The surface this binder covers is mostly helical: two stretches that carry charged side chains around a small hydrophobic patch. The target is a stress-response A/B barrel domain-containing protein from Umbelopsis, and the binder is a nanobody, numbered sequentially along its chain.

Target: MTVVHVVLVKFKAEVGEAMKQELCNKVVSLKDVIPGIIKASAGKNFSDRSKGFEWGWVFEHTSKKDLDDYAVHPAHQEFVKLLGNYRTDILAFDYEI

Starting nanobody: QVQLVESGGGSVQAGGSLRLSCAASGSTFSSDVEGWYRQAPGKQRELVAAIFNGILEVYADFVKGRFTISRDNAKNTVYLQMNSLKPEDTAVYYCKASGYSLSGVTGSHDYWGQGTQVTVSS

The two are predicted to dock like this:
């Protein structure tokens, strides 16, 4: 079963748009170094119903196991540490298709 | 625009070594992923080794311990040192860079080299 992993983030007030875009480019690049990622995209919110979440990304993983392996992969953990310097809030939402 | 040029491929006997180089031109050093992929005839392109976020080396399971990826920032060049080569390492090797583009703040671009043939005879 394909797994969809949705992440939304809020950033600290002092974080500029260029850094937000850079972080989104970097998270998407994980598809190039972590197995089991079918698709990855990221972008800036343009709707008014987002409860203050500004940016997000969507990954498709081949299985729940591959999502679990993604979560503990060193490249993902490196990204999470980096993101932690800039974000104030994060929401994850996962489902099967 | 970024151009990637591979060099260092060729033929070698099993147990031998080769060093691949990938020189980048037309860009700054702001890459998220720089690495090497390979494709053997009839097979899908697969990761060999990459540098993530400029610091984390990632290796495919099949090459761990035999290959080493490195980067020379002054030359804007990524290397793959391949030791203890086996016939199953025969493939076209491609370098890849996922670059950050400041133009229009529209996201990253993937750049691929033309490929360099590595042939390992038994």
């Amino acid at each position: 079963m394909t797994v969809v992993h949705v992440v939304l983030v809020k950033f600290k007030a002092e974080v500029g748009e260029a850094m937000k875009q850079e972080l989104c480019n970097k998270v998407v690049s994980l598809k190039d170094v972590i197995p089991g990622i079918i698709k990855a995209s990221a972008g800036k919110n343009f709707s008014d119903r987002s409860k203050g979440f500004e940016w997000g990304w969507v990954f498709e993983h081949t299985s729940k196991k591959d999502l679990d392996d993604y979560a503990v992969h060193p490249a993902h953990q490196e990204f999470v540490k980096l993101l932690g310097n800039y974000r104030t809030d994060i929401l994850a939402f996962d489902y099967e298709i | 625009q970024v151009q990637l040029v591979e060099s260092g491929g060729g033929s070698v006997q099993a147990g031998g070594s080769l060093r691949l180089s990938c020189a980048a031109s037309g860009s700054t050093f702001s890459s998220d992923v720089e690495g090497w992929y390979r494709q053997a005839p009839g097979k899908q392109r697969e990761l060999v080794a990459a540098i993530f976020n400029g610091i984390l080396e990632v290796y495919a399971d099949f090459v761990k311990g035999r290959f080493t990826i490195s980067r020379d920032n002054a030359k804007n060049t990524v290397y793959l040192q391949m030791n203890s080569l086996k016939p199953e390492d025969t493939a076209v090797y491609y370098c890849k860079a996922s670059g950050y583009s400041l133009s229009g703040v529209t996201g990253s671009h993937d750049y691929w080299g033309q490929g360099t043939q590595v042939t390992v005879s038994s």

In the starting design, CDR1 and CDR3 face the target stretch from E22 to V33, while CDR2 reaches across to the stretch from H73 to F79. Both chains start with a D32 and a V33, so keep track of whose is whose. Every mutation is in the binder, and each mutant is compared with the parent, the best design so far. All structures and effects come from comparing computed models, and none is measured.

What does F52S/I55K do to CDR2?

Result: a large predicted loss, with no reliable placement of the binder. In the parent, F52 bridges both stretches, touching target K26, L30, A75, E78 and F79, while I55 rests on target E78. Lysine could in principle pair with that glutamate, but serine probably leaves the hydrophobic patch unfilled.

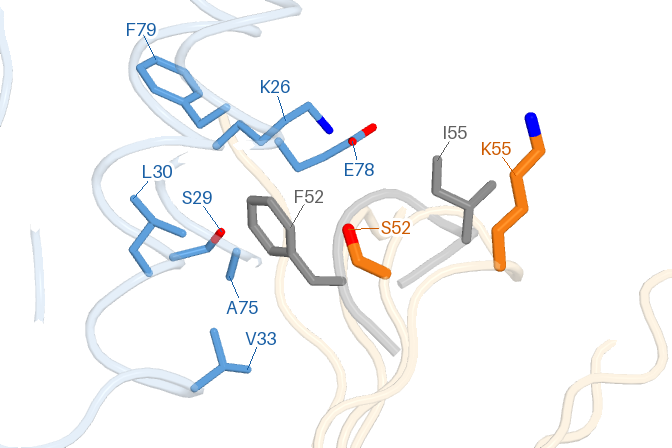
F52S/I55K laid onto the parent's pose near target L30, E78 and F79, with old side chains gray, new ones orange and target residues blue. In every panel, a dashed line is a polar contact in that particular model; the discussion ignores those that don't recur across predictions.

How does V33I/T106G fare?

Result: predicted affinity falls sharply, and the pose becomes uncertain. Binder V33 lies against target S29 and V33, whereas T106 has no consistent contact. Isoleucine may crowd a snug spot, or glycine may loosen CDR3.

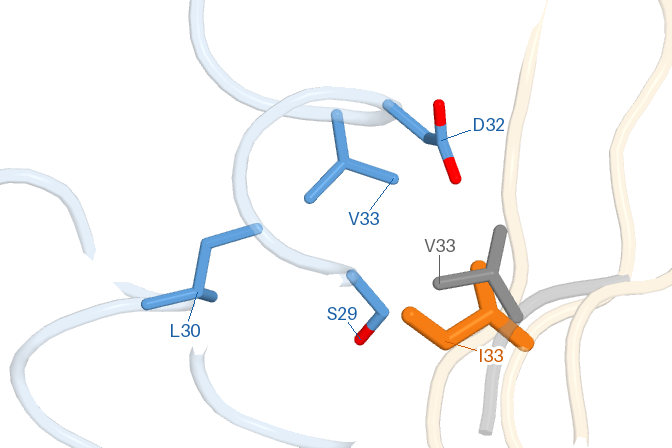
V33I laid onto the parent's pose beside target S29, L30, D32 and V33.

What about F52I/I55N/G107T?

Result: this is expected to be a much weaker binder, with no settled pose. Isoleucine is hydrophobic but lacks the broad ring F52 lays across the patch. Asparagine makes the contact with target E78 more polar, and threonine adds bulk where G107 grazes target N25. Any of these could contribute.

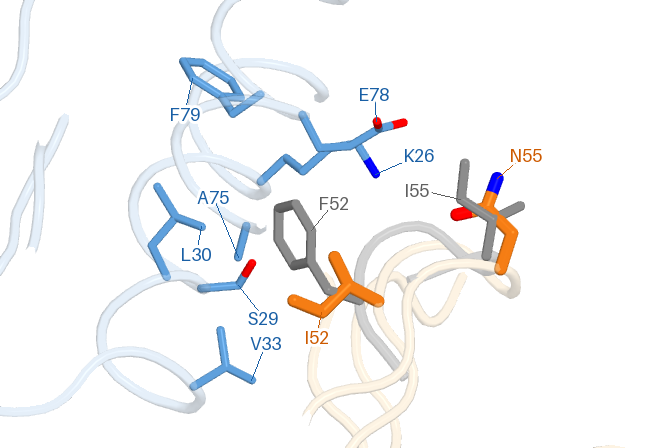
F52I/I55N laid onto the parent's pose near target K26, L30, E78 and F79.

What happens with V33I/F52W/V105P?

Result: the mutant underperforms in silico. W52 retains most of the phenylalanine's contacts, adds target V33 and hydrogen-bonds to target S29, but leaves A75. Binder I33 additionally touches target D32, and position 105 still has no lasting contact. Meanwhile, target E78 loses its hydrogen bond with N53 and its packing with I55. Two enlarged neighbors may displace CDR2, though neither is tested alone.

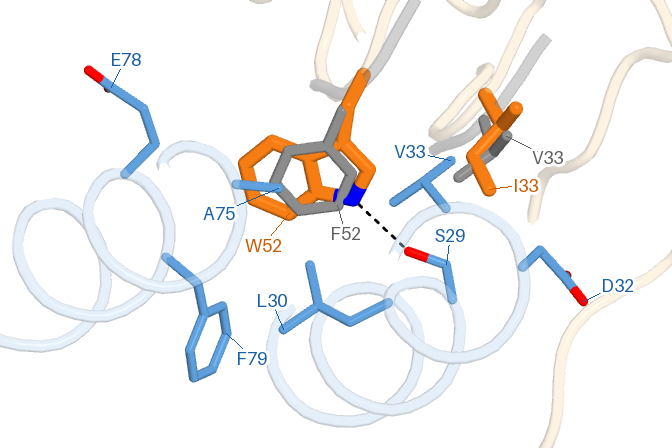
F52W/V33I with target S29, L30, D32, V33, A75, E78 and F79.

Where does V33P/F52Y leave us?

Result: it is predicted to be very harmful, and no dependable complex emerges. Tyrosine keeps the ring but may push a hydroxyl into the patch around target L30. Proline, replacing the valine that meets target S29 and V33, removes a backbone NH and could distort CDR1.

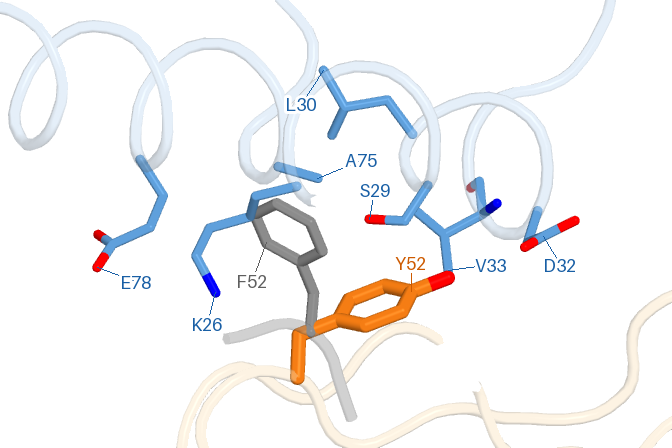
F52Y laid onto the parent's pose near target K26, S29, L30 and V33.

How does F52M/V58T/D110E compare?

Result: a steep predicted loss, with the binder's position in doubt. Methionine trades a rigid ring for a flexible chain, and threonine puts a hydroxyl where V58 meets target H73. D110 pairs with target K31 but also sits near target D32, so a longer acid might upset that balance of attraction and repulsion.

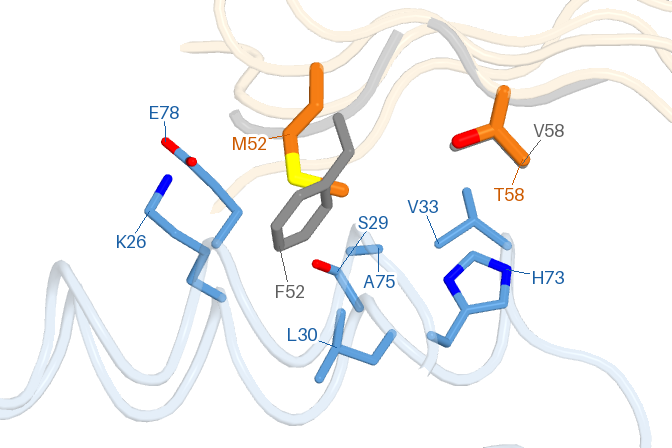
F52M/V58T laid onto the parent's pose near target L30, H73, A75 and E78.

What follows from N53Y/V58L/G107P?

Result: predicted affinity falls, and the modelled pose is unreliable. N53 hydrogen-bonds to both target K26 and E78, an arrangement a long tyrosine is unlikely to reproduce. Leucine also reshapes the contact with target H73, and proline restricts CDR3 near target N25.

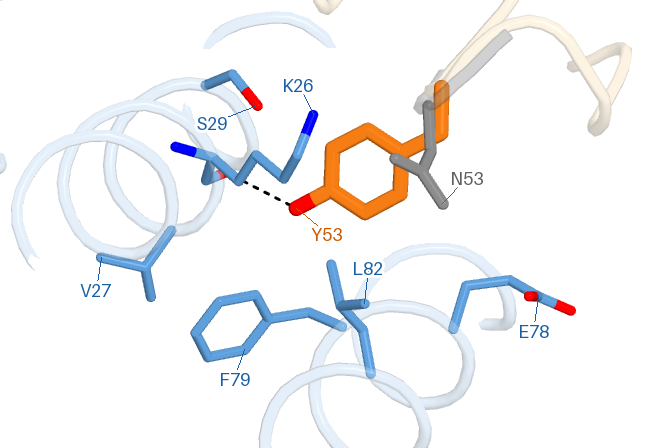
N53Y with target K26, E78, F79 and nearby residues.

And A50P/Y100F/G107L?

Result: the mutant underperforms badly in silico, without a convincing pose. Y100 packs against target E22 and N25, and phenylalanine keeps its ring but loses its hydroxyl. A50 and G107 only brush target V33 and N25, respectively, so proline and leucine may instead disturb the binder's own shape.

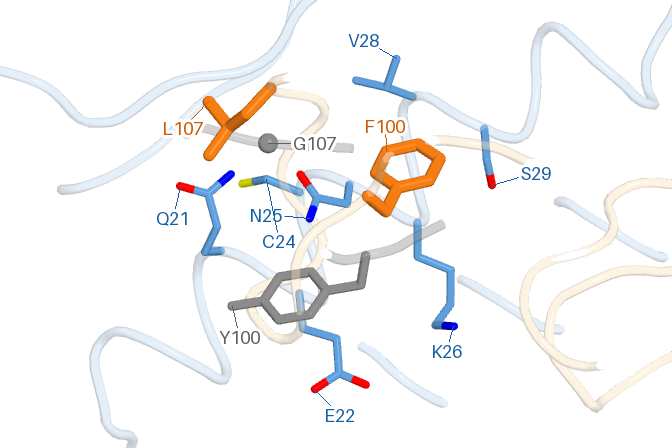
Y100F/G107L laid onto the parent's pose near target E22, N25 and K26.

What is the effect of F52P/L56M/T106R?

Result: we expect a far weaker binder, and the model cannot place it confidently. Proline removes the ring at 52 and constrains the backbone, a plausible cause. Methionine also alters the packing of L56 on target P74 and A75, while arginine adds charge at a position with no steady partner.

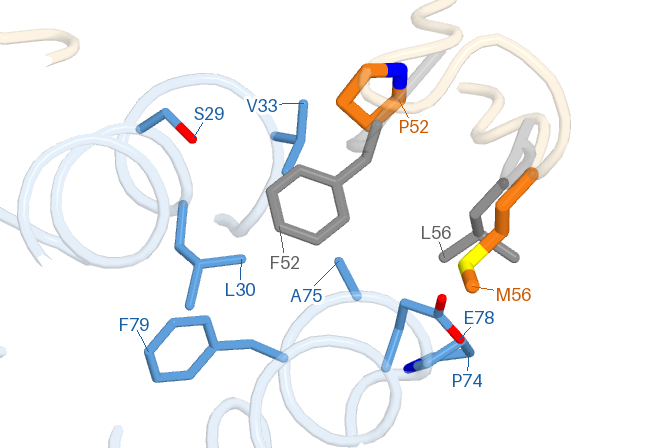
F52P/L56M laid onto the parent's pose near target L30, P74, A75 and F79.

What does V58I/K96L bring?

Result: a large predicted loss and an unresolved pose. K96 forms a salt bridge with target D32, though it also lies near the like-charged target K31. Leucine removes both the attraction and the repulsion. The lost bridge may matter, as may the extra bulk at 58 beside target H73.

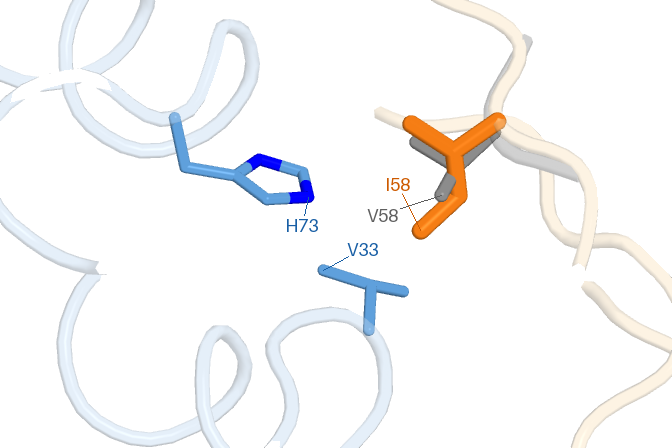
V58I laid onto the parent's pose beside target V33 and H73.

How does the interface take V33F/S108G?

Result: the pair is predicted to be strongly harmful, leaving no trustworthy pose. A phenyl ring may not fit where binder V33 meets target S29 and V33. Glycine also removes the side chain with which S108 touches target N25.

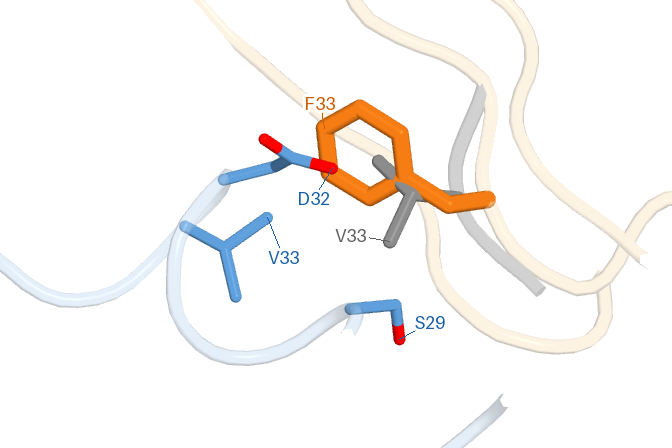
V33F laid onto the parent's pose beside target S29, D32 and V33.

What would you expect from N53D/L56Y?

Result: predicted affinity drops a long way, and the pose is doubtful. Aspartate could attract target K26, but unlike asparagine it cannot normally donate a hydrogen bond to target E78 and may repel it. Tyrosine may also be too large for the leucine's place on target P74 and A75.

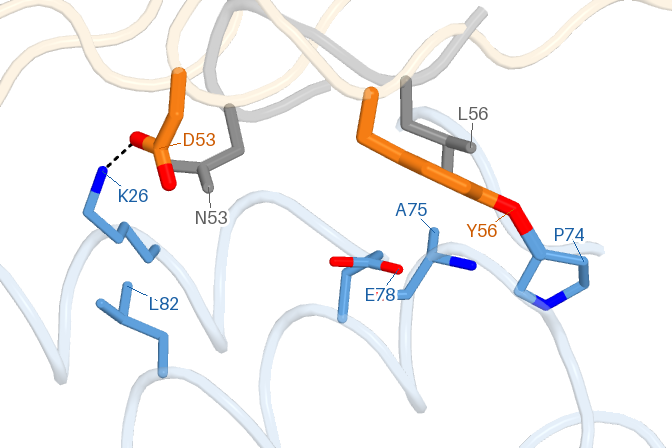
L56Y/N53D with target K26, P74, A75, E78 and L82.

What comes of F52L/Y100W?

Result: it underperforms by a wide margin in silico, with no firm placement. Leucine offers the hydrophobic patch less surface than phenylalanine does, while tryptophan demands more room beside target E22 and N25. Either could be responsible.

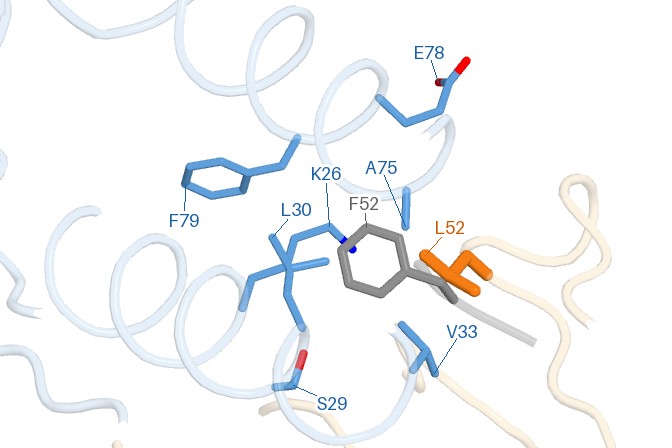
F52L laid onto the parent's pose near target K26, L30, A75 and F79.

What does L56V/S108Q do?

Result: a predicted gain, and this mutant becomes the parent. V56 keeps the leucine's contacts with target P74 and A75 and adds E78, perhaps because a shorter side chain lets CDR2 sit closer. Q108 still touches target N25 and now reaches S29. Binder Y37 loses its hydrogen bond to the backbone of target D32, evidently a tolerable cost. We cannot divide the credit between the mutations.

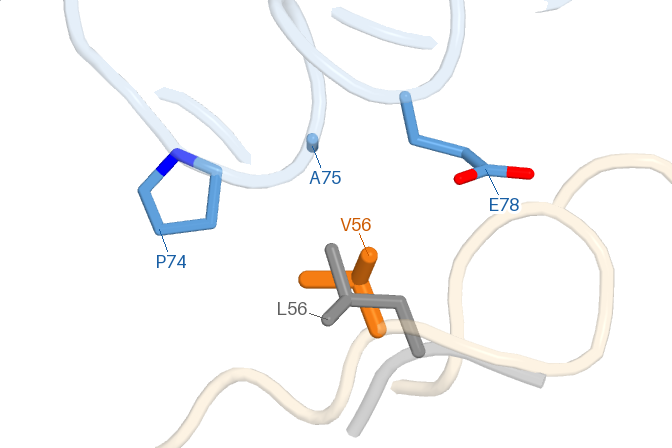
L56V with target P74, A75 and E78.

How does D32L/F52W/L102I compare with this parent?

Result: it is expected to be a stronger binder, and all three mutations carry forward. Binder L32 gives up the aspartate's salt bridge with target K26 but packs against target N25, K26 and S29. W52 keeps every phenylalanine contact, adds target S29 and V33, and hydrogen-bonds to S29, presumably through its ring NH. I102 grazes target Q21 and N25, where leucine had no steady contact. Elsewhere, Q108 gains hydrogen bonds to target K31 and D32, while N53 loses its bond to target E78.

F52W also appeared in a predicted loss, alongside V33I/V105P. Here binder V33 is intact and the contact with target A75 survives, which suggests that tryptophan's value depends on its neighbors.

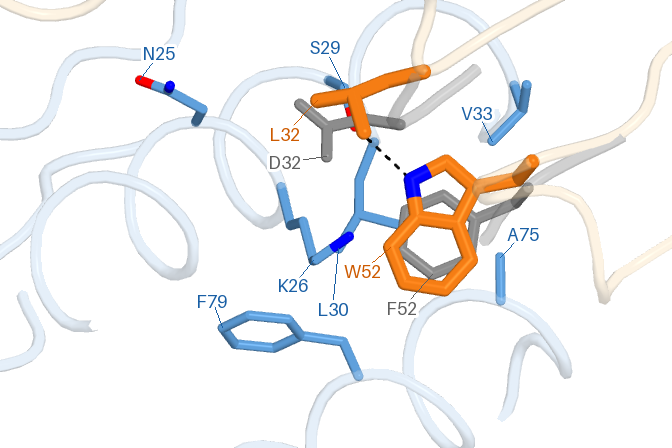
F52W/D32L with target N25, K26, S29, L30, V33, A75 and F79.

What happens with A50Q/S98P?

Result: predicted affinity falls steeply, and the pose is no longer secure. In the parent, A50 just touches target V33 and S98 just touches target D32. Such light contacts explain little, though glutamine may lack room and proline may distort the base of CDR3.

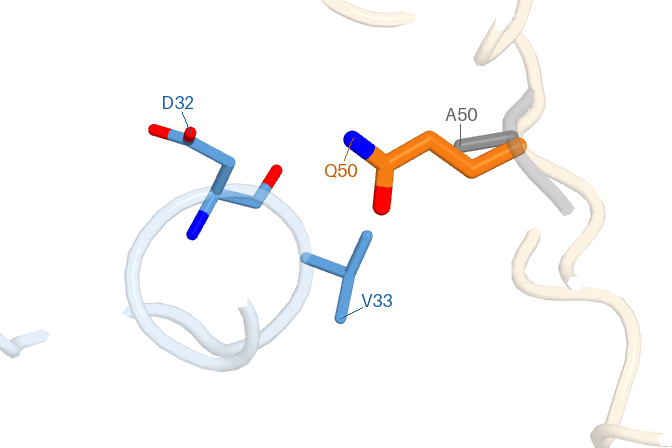
A50Q laid onto the parent's pose beside target D32 and V33.

And what of G54N/V58I/S101L?

Result: the combination is predicted to be harmful. In this parent V58 touches target V33 and H73, but I58 keeps only V33. L101 loses the serine's slight contact with target N25, position 54 still has no steady partner, and Q108 loses its hydrogen bond to target K31. These small losses may add up.

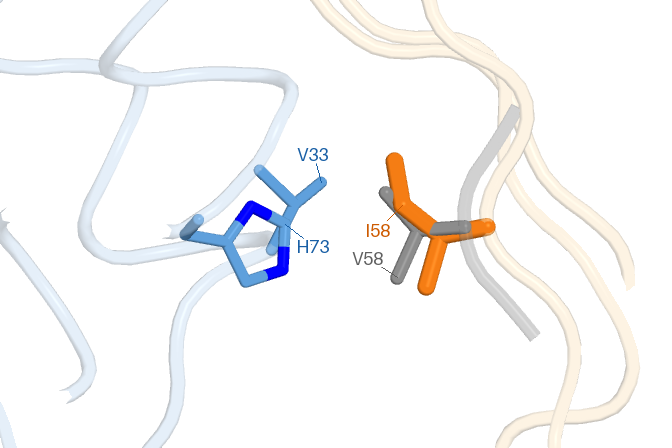
V58I with target V33 and H73.

The best design overall is therefore D32L/F52W/L56V/L102I/S108Q. It far outperforms the start in silico, although its predicted interface is only moderately confident.

Final nanobody: QVQLVESGGGSVQAGGSLRLSCAASGSTFSSLVEGWYRQAPGKQRELVAAIWNGIVEVYADFVKGRFTISRDNAKNTVYLQMNSLKPEDTAVYYCKASGYSISGVTGQHDYWGQGTQVTVSS

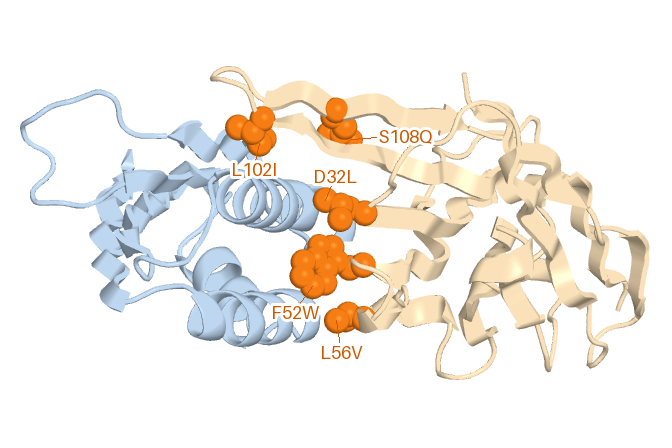
The whole final complex, with the target pale blue, the binder pale orange and side chains that differ from the start as orange spheres.

So what does this target want? The predictions favor a large aromatic at binder position 52, spanning target L30, V33, A75 and F79, with tryptophan also able to hydrogen-bond to target S29. Around it they favor compact hydrophobic side chains: valines at binder 33, 56 and 58, isoleucine at 55 against target E78, and leucine at 32 along target N25, K26 and S29.

At the polar rim, they favor neutral hydrogen-bonding groups. In the best design, binder N53 bonds to target K26, Q108 to target K31 and D32, and Y100 to target D32, with a further backbone hydrogen bond to target N25.

They disfavor non-aromatic residues or tyrosine at binder 52, extra bulk at 33 or 58, replacing N53, and new prolines in or beside the binding loops. Because every mutant carries several mutations, these preferences are inferences from combinations.